# Fitting a minibinder to arylmalonate decarboxylase

How does a small helical protein cover a surface that is oily in some places and charged in others? This site on arylmalonate decarboxylase from Rhodospirillales posed that problem, with aromatic and aliphatic side chains lying beside arginines and a glutamate. Burying the nonpolar groups pays, but burying a charge without a partner has a cost.

The target sequence: MIHPPRRWHPTHRVGLLSPSANPAVEPEMRHLLPHQAALHVARLPVMPNTTLEQRNAAYPAHVETALGAFGALALDAVIVGLTGPSYALPPQEDQALQDRLSAGAGRPVILAARAIAEALAALGRTRLLLFSPYPGWLTERAERYWSEAGLDLVQSFKVSDTFRAYDLTPEEVADGLAKLSPSPDCAVLISGTGAATLDAMEWMRARLGVPLLSSNIACAFAACRRLDLPASEAMRSCCPDLAGQLPRP

The starting binder, 70 residues with three helices: SDEDLSPDEKAFVKLMAMLGEAYAEYGPPESGVSQEELAAKFEEFIEEAAEELGMTEDEVRERIWVAFNS

The predicted pose of the binder on its target:
């Protein structure tokens, strides 16, 4: 018997490891993944009050331990929803870490910085403009990470000298994007997983005139590619050049 | 190389390496370290890192927090 398409229940399960204080990665990922992919979230304890109280969540390098929060739930892929610890690594070592985590888990484990690299390669873009919601010292590491990955960093815009990612409004993101001046062969990256980006991306992508990418869109794209899933409406609206590389619904 | 890194880049890379070493010693559940003991070890780590990196303890805490919230 051939059954009609499902309306309510997914065909795949995607895990997300989210920093506990991150207000954006979970709600954005829910929009960016297609309805065929259920989203299951485990919250990584933020190193709260500067202690190592949560052993299995203290370091991104120990993602294997954090995966234990999903218990017996069968996941088809897992997204690690932060980029900061990747910027302490050369890109080649960050890739090796992703490969090792995936082998150990027996399914794709997607590091956000590696998802971004994959998305940029899929867009065929090697010249990058960076929107950074991070302090200068972390922005500088991000810039070096991308340069070592073989990208040409053409311009950066840093919102503040302090950490503002978690309280940026879509309007502030859009205003920062407006300060970038891409040439036609560039891509623009909104760095990090914690800023409210989707509205700003919809508002600004036509004005920028080049592919506009966020960490969260890159993660959703990588997961969809691994699982042979179509782009969501949100991905089509916010980053059509990337969405067009996924299967049709 | 280290020679090409800015002072801030060197500090971040070193801080993350030191944190990884501390986690390897005390962080895994099989270590048997209690919550009270882990808190004390983390305070010792902060003091050591601040001294090694030439930062205040508050600066070390902030950089760790930012890294794990980025």
């Amino acid at each position: 018997m051939i059954h009609p398409p499902r309306r309510w229940h997914p065909t795949h399960r995607v895990g997300l490891l989210s920093p506990s204080a991150n207000p954006a990665v979970e709600p954005e990922m829910r929009h960016l993944l297609p309805h065929q992919a259920a989203l299951h979230v485990a919250r990584l304890p933020v190193m709260p009050n500067t202690t190592l109280e949560q052993r299995n969540a203290a370091y991104p390098a120990h993602v294997e331990t954090a995966l234990g929060a999903f218990g017996a739930l069968a996941l088809d892929a897992v997204i690690v929803g932060l980029t900061g610890p990747s910027y302490a690594l050369p890109p080649q070592e960050d890739q090796a870490l992703q490969d090792r985590l995936s082998a150990g888990a027996g399914r794709p484990v997607i590091l956000a910085a590696r998802a971004i690299a994959e998305a940029l390669a899929a867009l065929g873009r090697t010249r990058l403009l960076l929107f950074s919601p991070y302090p200068g010292w972390l922005t500088e590491r991000a810039e070096r990470y991308w340069s070592e990955a073989g990208l040409d960093l053409v311009q950066s815009f840093k919102v503040s000298d302090t950490f503002r990612a978690y309280d940026l409004t879509p309007e502030e993101v859009a205003d920062g994007l407006a300060k970038l001046s891409p040439s036609p062969d560039c891509a623009v990256l909104i760095s990090g997983t914690g800023a409210a980006t989707l509205d700003a991306m919809e508002w600004m992508r036509a004005r920028l005139g080049v592919p506009l990418l966020s960490s969260n869109i890159a993660c959703a794209f990588a997961a969809c590619r691994r699982l042979d899933l179509p782009a969501s409406e949100a991905m089509r609206s916010c980053c059509p050049d990337l969405a067009g590389q996924l299967p049709r619904p | 190389s280290d020679e090409d890194l800015s002072p801030d880049e060197k500090a971040f890379v070193k801080l993350m390496a030191m944190l990884g070493e501390a986690y390897a010693e005390y962080g895994p559940p099989e270590s048997g370290v209690s919550q009270e003991e882990l808190a004390a070890k983390f305070e010792e780590f902060i003091e050591e890192a601040a001294e090694e990196l030439g930062m205040t303890e508050d600066e070390v805490r902030e950089r760790i927090w930012v890294a794990f919230n980025s």

Every structure and effect reported here came from a computer prediction of the complex, and none was measured. Each design made replacements in the working design, the best binder up to that point, and succeeded it only by doing better.

## Glu9Met, Phe12Trp, Pro29Val and Phe42Met

With these four replacements, the predicted complex seemed more loosely bound. In the starting binder, Glu9 on the first helix had formed salt bridges with the target's Arg141 and Arg144, which methionine cannot do. Phe12 and Phe42 had provided nonpolar packing, while Pro29 only grazed the target. The new binder had no reliable placement, so the loss could not be traced.

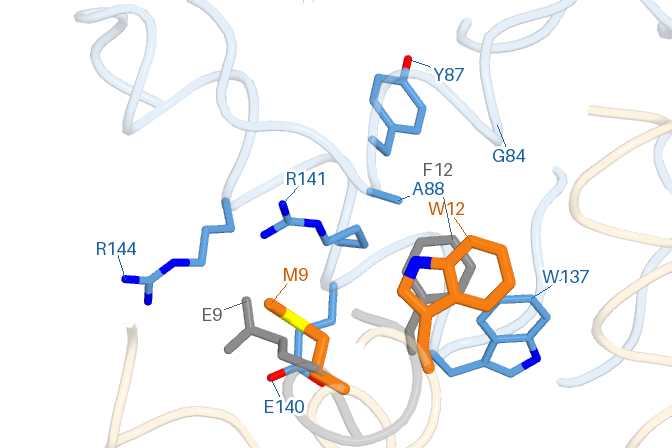
Phe12Trp and Glu9Met near target Trp137, Arg141 and Arg144, with old side chains gray, new ones orange and target residues blue. Throughout, dashed lines are the polar contacts of just the one model drawn; the text follows the consensus of the predictions, so the two can differ.

## Arg61Leu, Trp65Val, Phe68His and Ser70Leu

Had this set been adopted, the target would have been held more weakly, by prediction. Binder Arg61 had made no lasting contact, but Trp65 had rested against the target's Val46, Phe163 and Tyr166, Phe68 against Tyr59 and Pro85, and Ser70 against Tyr134. Disturbing so much of the binder's tail may have been costly, though the model was too uncertain to show how.

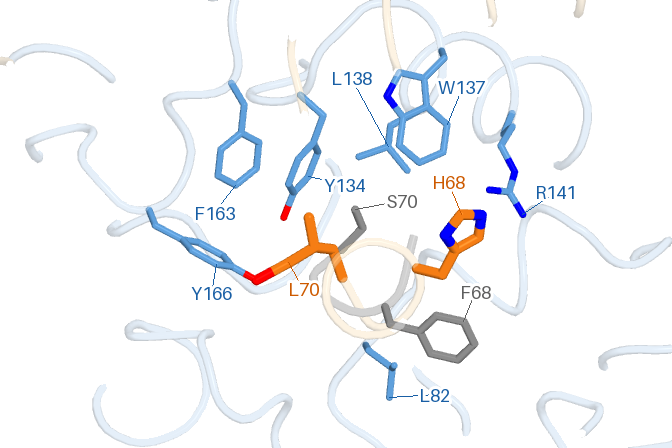
Ser70Leu and Phe68His with target Leu82, Tyr134, Phe163 and Tyr166.

## Leu5Glu and Asn69Asp

The predicted interface with this pair was likely better than the working design's, and both replacements were kept. In the binder's opening loop, Leu5 had simply leaned on target Arg144. Glu5 preserved that packing and added salt bridges to Arg141 and Arg144, although binder Glu9 lost its bridge to Arg141. Asp69 kept its backbone hydrogen bond to target Tyr166 but dropped the side-chain one. Charge pairing was a plausible source of the gain, but neither replacement was tested alone.

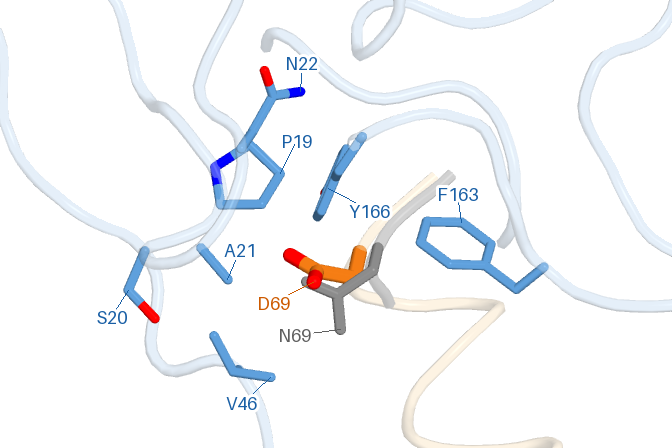
Asn69Asp near target Val46, Phe163 and Tyr166.

## Tyr23Thr, Gln35Asn and Trp65Arg

With these three, the modelled complex seemed more tightly bound, and this became the working design. Binder Tyr23 had spread across the target's Arg55, Ala58 and Ala61. The smaller threonine sat against Arg55 and Ala57, perhaps letting the first helix settle, since binder Leu19 and Tyr26 gained contacts nearby. On the second helix, Asn35 hydrogen-bonded to target Thr51, which glutamine had only brushed. Arg65 kept just Val46 of the tryptophan's target partners, so that large ring was evidently dispensable here.

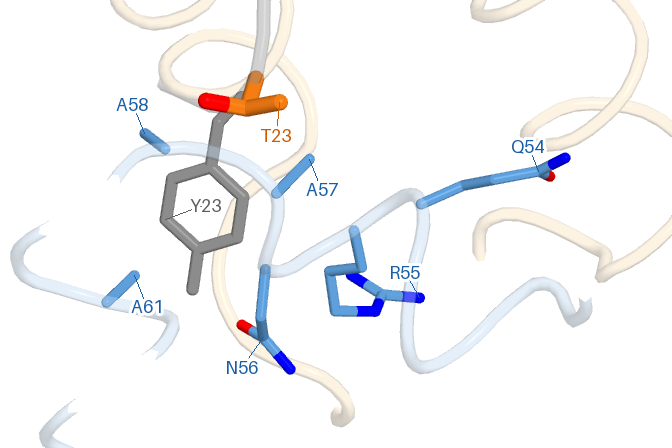
Tyr23Thr beside target Arg55, Ala57, Ala58 and Ala61.

## Arg63Leu

Adopting Arg63Leu was predicted to weaken the hold on the target. Both side chains packed against target Trp137 from the binder's third helix, so the contacts did not explain the loss. A long, unbranched chain may lie along that ring more comfortably than leucine does.

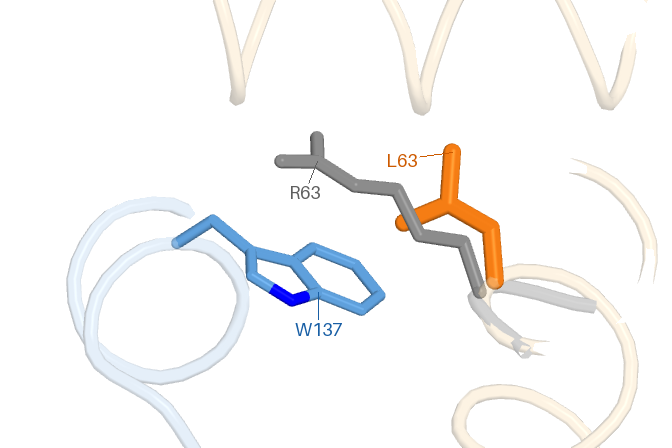
Arg63Leu next to target Trp137.

## Phe12Tyr and Thr23Tyr

The computed interface for this pair was likely worse than the working design's. Binder Tyr12 kept phenylalanine's packing on the target's Ala88, Trp137, Leu138 and Arg141, and added a hydrogen bond to the Gly84 backbone. Meanwhile, the return of Tyr23 coincided with binder Leu19 and Tyr26 losing their recently gained contacts. That fitted the idea of crowding at position 23, without clearing Tyr12.

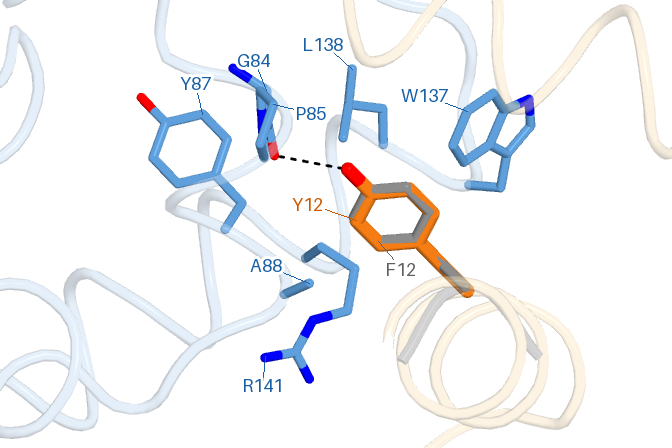
Phe12Tyr among target Gly84, Ala88, Trp137, Leu138 and Arg141.

## Phe12His, Ala67Leu and Phe68Leu

With these replacements, the complex seemed far more loosely bound in the prediction, and no dependable arrangement emerged. Binder Phe68 had been touching the target's Val46, Tyr59, His62, Leu82 and Pro85, with Ala67 at the edge of that patch. Shrinking one, enlarging the other and making the ring at position 12 polar could each have spoiled the fit.

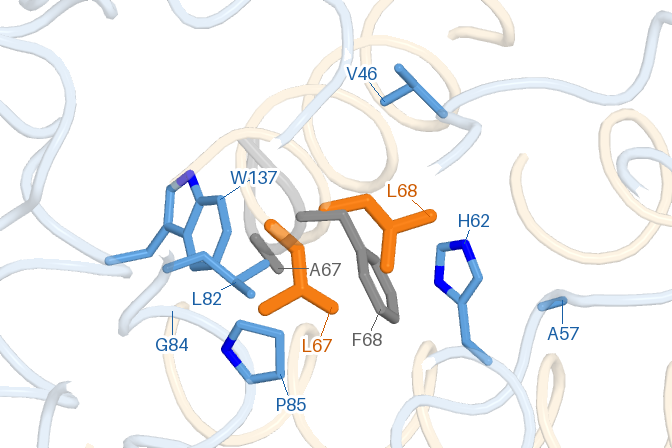
Phe68Leu and Ala67Leu near target Val46, His62, Leu82 and Pro85.

## Val13Leu

Had Val13Leu been adopted, the predicted hold on the target would have been far weaker. Valine on the binder's first helix had packed against target Arg141. Leucine adds just one carbon and branches farther out, yet the model could no longer place the binder with confidence. Space there may have been tight.

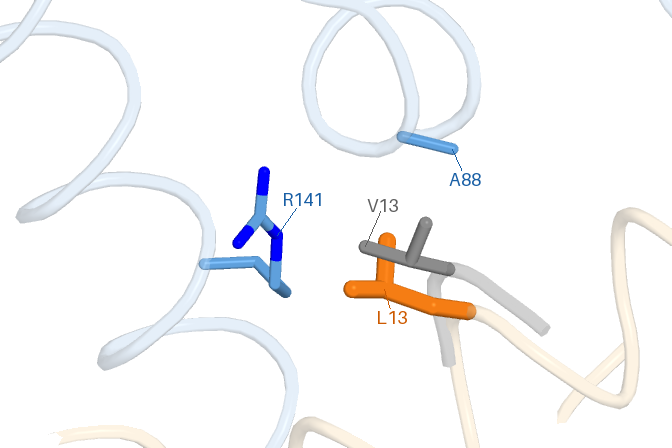
Val13Leu with target Ala88 and Arg141.

## Glu5Asp, Glu9Gln and Leu19Phe

This trio's modelled interface was likely poorer than the working design's. Binder Asp5 bridged the target's Arg141 and Arg144 but sat near the like-charged Glu148. Gln9 removed a repulsion with target Glu140 and bonded to its backbone, at the price of the salt bridge to Arg144. Phe19 exchanged target Ala57 for Pro48. The lost bridge and new repulsion may have outweighed the gains.

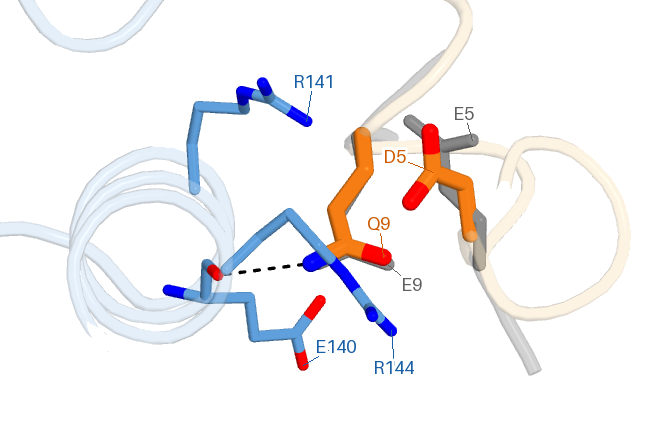
Glu9Gln and Glu5Asp facing target Glu140, Arg141 and Arg144.

## Ser70Glu

With Ser70Glu, the predicted complex seemed less tightly bound. The binder's terminal serine had used its backbone to hydrogen-bond with the target's Thr83 and Tyr134. Glutamate reached Phe163, Gly192 and the Thr193 backbone but gave up those original bonds, which suggested that the longer, charged side chain had unseated the chain end.

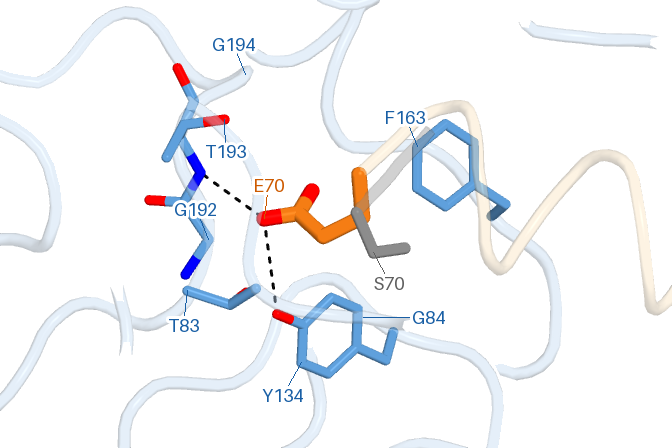
Ser70Glu among target Thr83, Tyr134, Phe163, Gly192 and Thr193.

## Phe12Trp and Pro28Leu

Taking up this pair was expected to loosen the grip on the target. Binder Trp12 touched the same four target residues as phenylalanine, so its extra bulk found no new partner. In the loop after the first helix, Leu28 lost proline's backbone hydrogen bond to target Arg55, and binder Tyr26 lost its own. Either replacement could have been responsible.

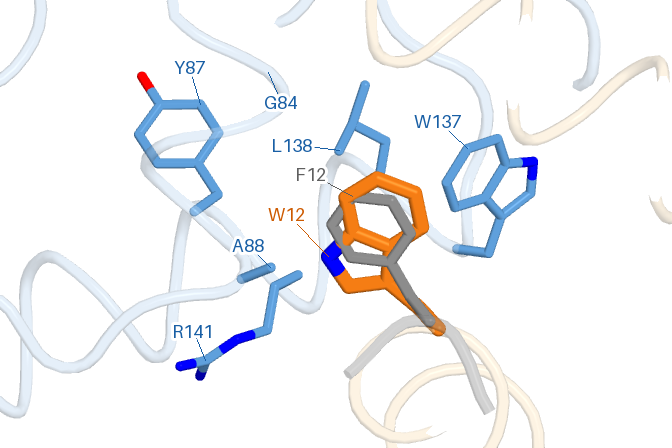
Phe12Trp against target Ala88, Trp137, Leu138 and Arg141.

## Glu5Asp, Glu9Trp and Leu19Phe

The predicted interface here was likely far worse than the working design's, with no trustworthy binding position. This design differed from the earlier Glu5Asp, Glu9Gln and Leu19Phe combination only at binder position 9, so the steeper fall pointed to tryptophan. Its bulky ring probably fitted badly among the target's charged Glu140, Arg141 and Arg144.

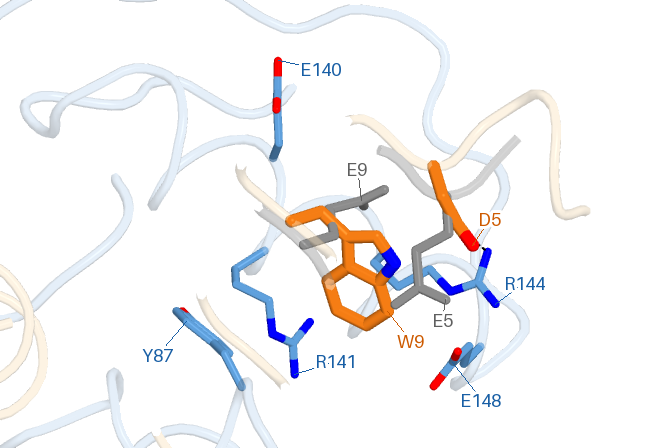
Glu9Trp and Glu5Asp near target Glu140, Arg141, Arg144 and Glu148.

## Ala22Phe

With Ala22Phe, the modelled complex seemed far more tightly bound, and the replacement was carried forward. Alanine had made no stable contact, and phenylalanine merely skimmed target Gln54, too little to explain the gain. Next door, however, binder Thr23 shifted from packing on target Arg55 to hydrogen-bonding with the backbones of Ala57 and Ala58. The ring may have acted indirectly, by adjusting how the first helix sat.

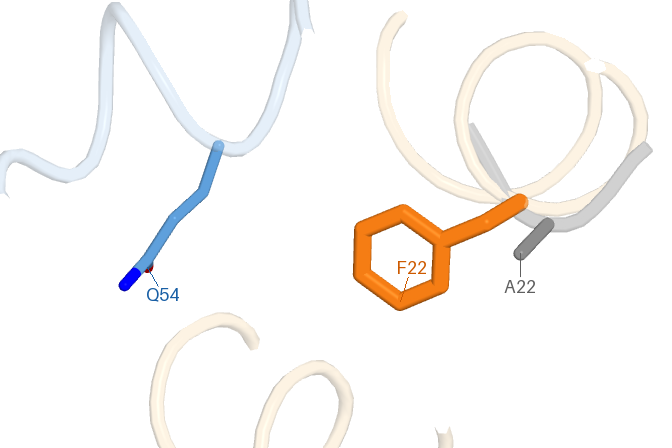
Ala22Phe beside target Gln54.

## Glu9Arg, Met16Trp, Ala39Arg and Ile64Phe

Had these four been adopted, the target would have been held far more weakly, according to the prediction. Binder Arg9 put a positive charge where glutamate had paired with target Arg144. The others added bulk where Met16 had met target Ala88, Ile64 had met Met47 and Ala39 had grazed Gln54. Repulsion and crowding were both plausible, but the structure was too uncertain to tell.

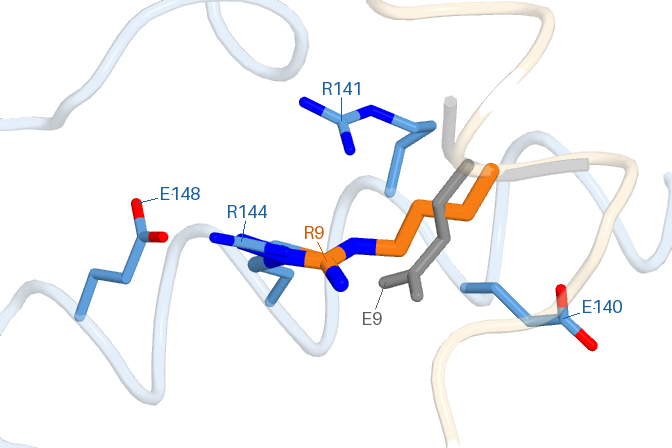
Glu9Arg with target Glu140, Arg141, Arg144 and Glu148.

## Phe12His, Thr23Ile, Tyr26Arg and Phe42Leu

This set's computed interface was likely much worse than the working design's, and the binder found no convincing position. Ile23 lacked the hydroxyl that threonine offered to the target backbone, and Arg26 risked repelling target Arg55. Binder Phe12 and Phe42 also lost their phenyl rings, the latter from against target Pro48 and Gln54. No single cause could be separated out.

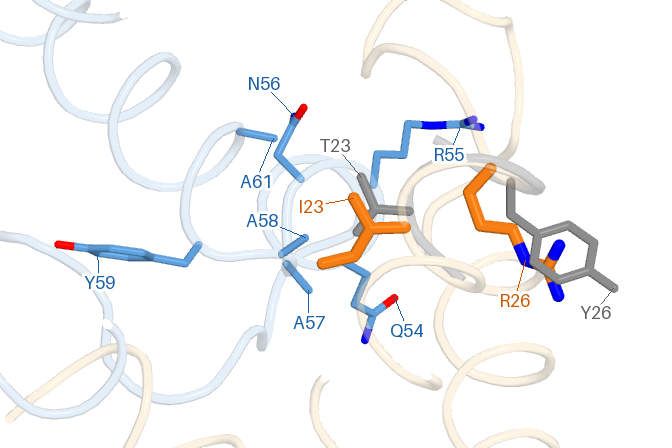
Thr23Ile and Tyr26Arg, overlaid on the earlier design's pose, near target Arg55, Ala57 and Ala58.

## Glu9Asp and Ser70Tyr

With this pair, the predicted complex seemed more loosely bound. Binder Asp9 bridged both Arg141 and Arg144 on the target, though it no longer packed on Glu140. Tyr70 kept the backbone bonds to target Thr83, lost the one to Tyr134, and added bonds to Pro133 and Ala165 along with wider packing. The contacts looked richer and gave no clear reason for the decline.

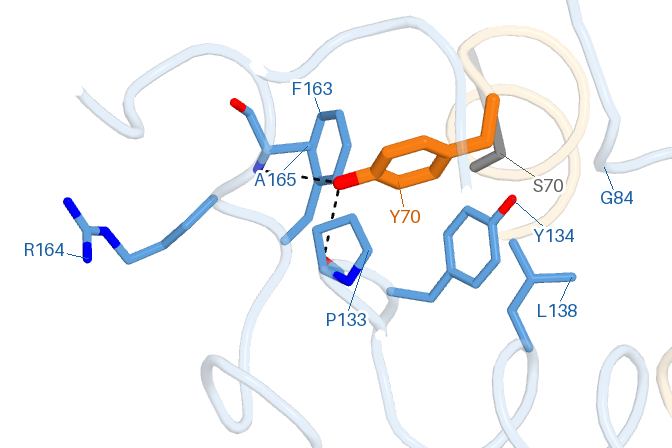
Ser70Tyr among target Pro133, Tyr134, Leu138, Phe163 and Ala165.

## Phe68Glu

Adopting Phe68Glu was predicted to weaken the hold on the target greatly, and the binder's placement became unreliable. The phenyl ring had occupied a largely nonpolar patch around the target's Val46, Tyr59, Leu82 and Pro85. Glutamate probably left that space underfilled while burying a charge. The earlier histidine and leucine designs were also consistent with a need for a large nonpolar ring.

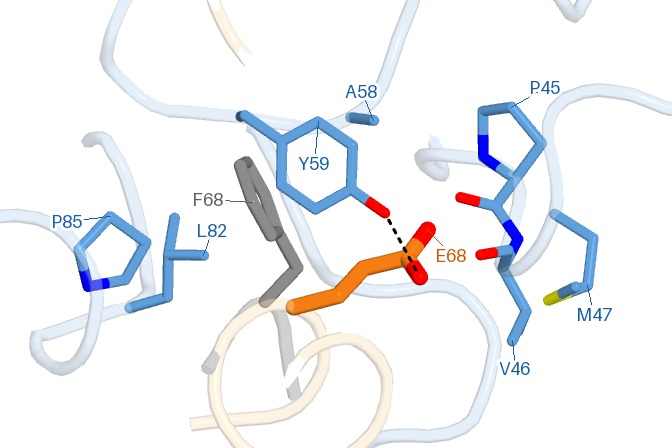
Phe68Glu near target Val46, Tyr59, Leu82 and Pro85.

## Asp8Glu, Glu25Lys, Arg63Met and Asp69Ser

The predicted interface with these four was likely better than the working design's, and all were kept. Binder Glu8 and Met63 stayed against target Trp137, with methionine, unlike leucine, preserving an unbranched chain. Lys25 remained clear of the target. Ser69 retained the backbone bond to target Tyr166 but shed the Val46 contact and a side-chain bond that aspartate had by then formed. Binder Thr23 gained a bond to the target's Arg55 backbone. These small shifts singled out no one replacement.

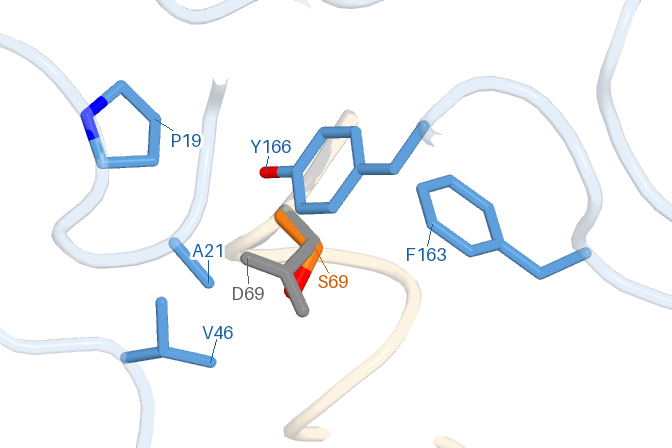
Asp69Ser near target Val46, Phe163 and Tyr166.

## What this target wants from a binder

That last design was the best overall, with a confidently modelled interface and far better predicted binding than the start.

Its sequence: SDEDESPEEKAFVKLMAMLGEFTAKYGPPESGVSNEELAAKFEEFIEEAAEELGMTEDEVREMIRVAFSS

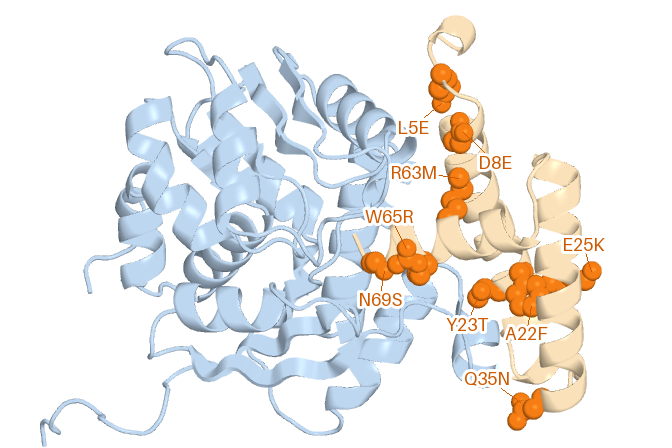
The whole final complex, with the target pale blue, the binder pale orange and side chains that differ from the start as orange spheres.

The predictions favored nonpolar anchors of the right size: binder Phe68 against the target's Val46, Tyr59 and Pro85, Phe12 against Ala88, Trp137 and Leu138, and a compact Val13 against Arg141. The evidence was firmest for Phe68 and Val13, since Phe12 was only replaced alongside other residues.

Around those anchors, they favored glutamates at binder positions 5 and 9, facing the target's Arg141 and Arg144, and a long, unbranched side chain at 63, along Trp137. Near the target's Arg55 to Ala58, they favored a small hydrogen-bonding threonine at binder position 23 and phenylalanine at 22, which brought a large gain despite hardly touching the target. The tail did best with serine at 70, its backbone bonded to target Thr83.

The predictions argued against a charge at binder position 68, leucine at 13 or 63, tryptophan at 9 and larger side chains at 70. Extra contacts alone were no assurance of tighter predicted binding.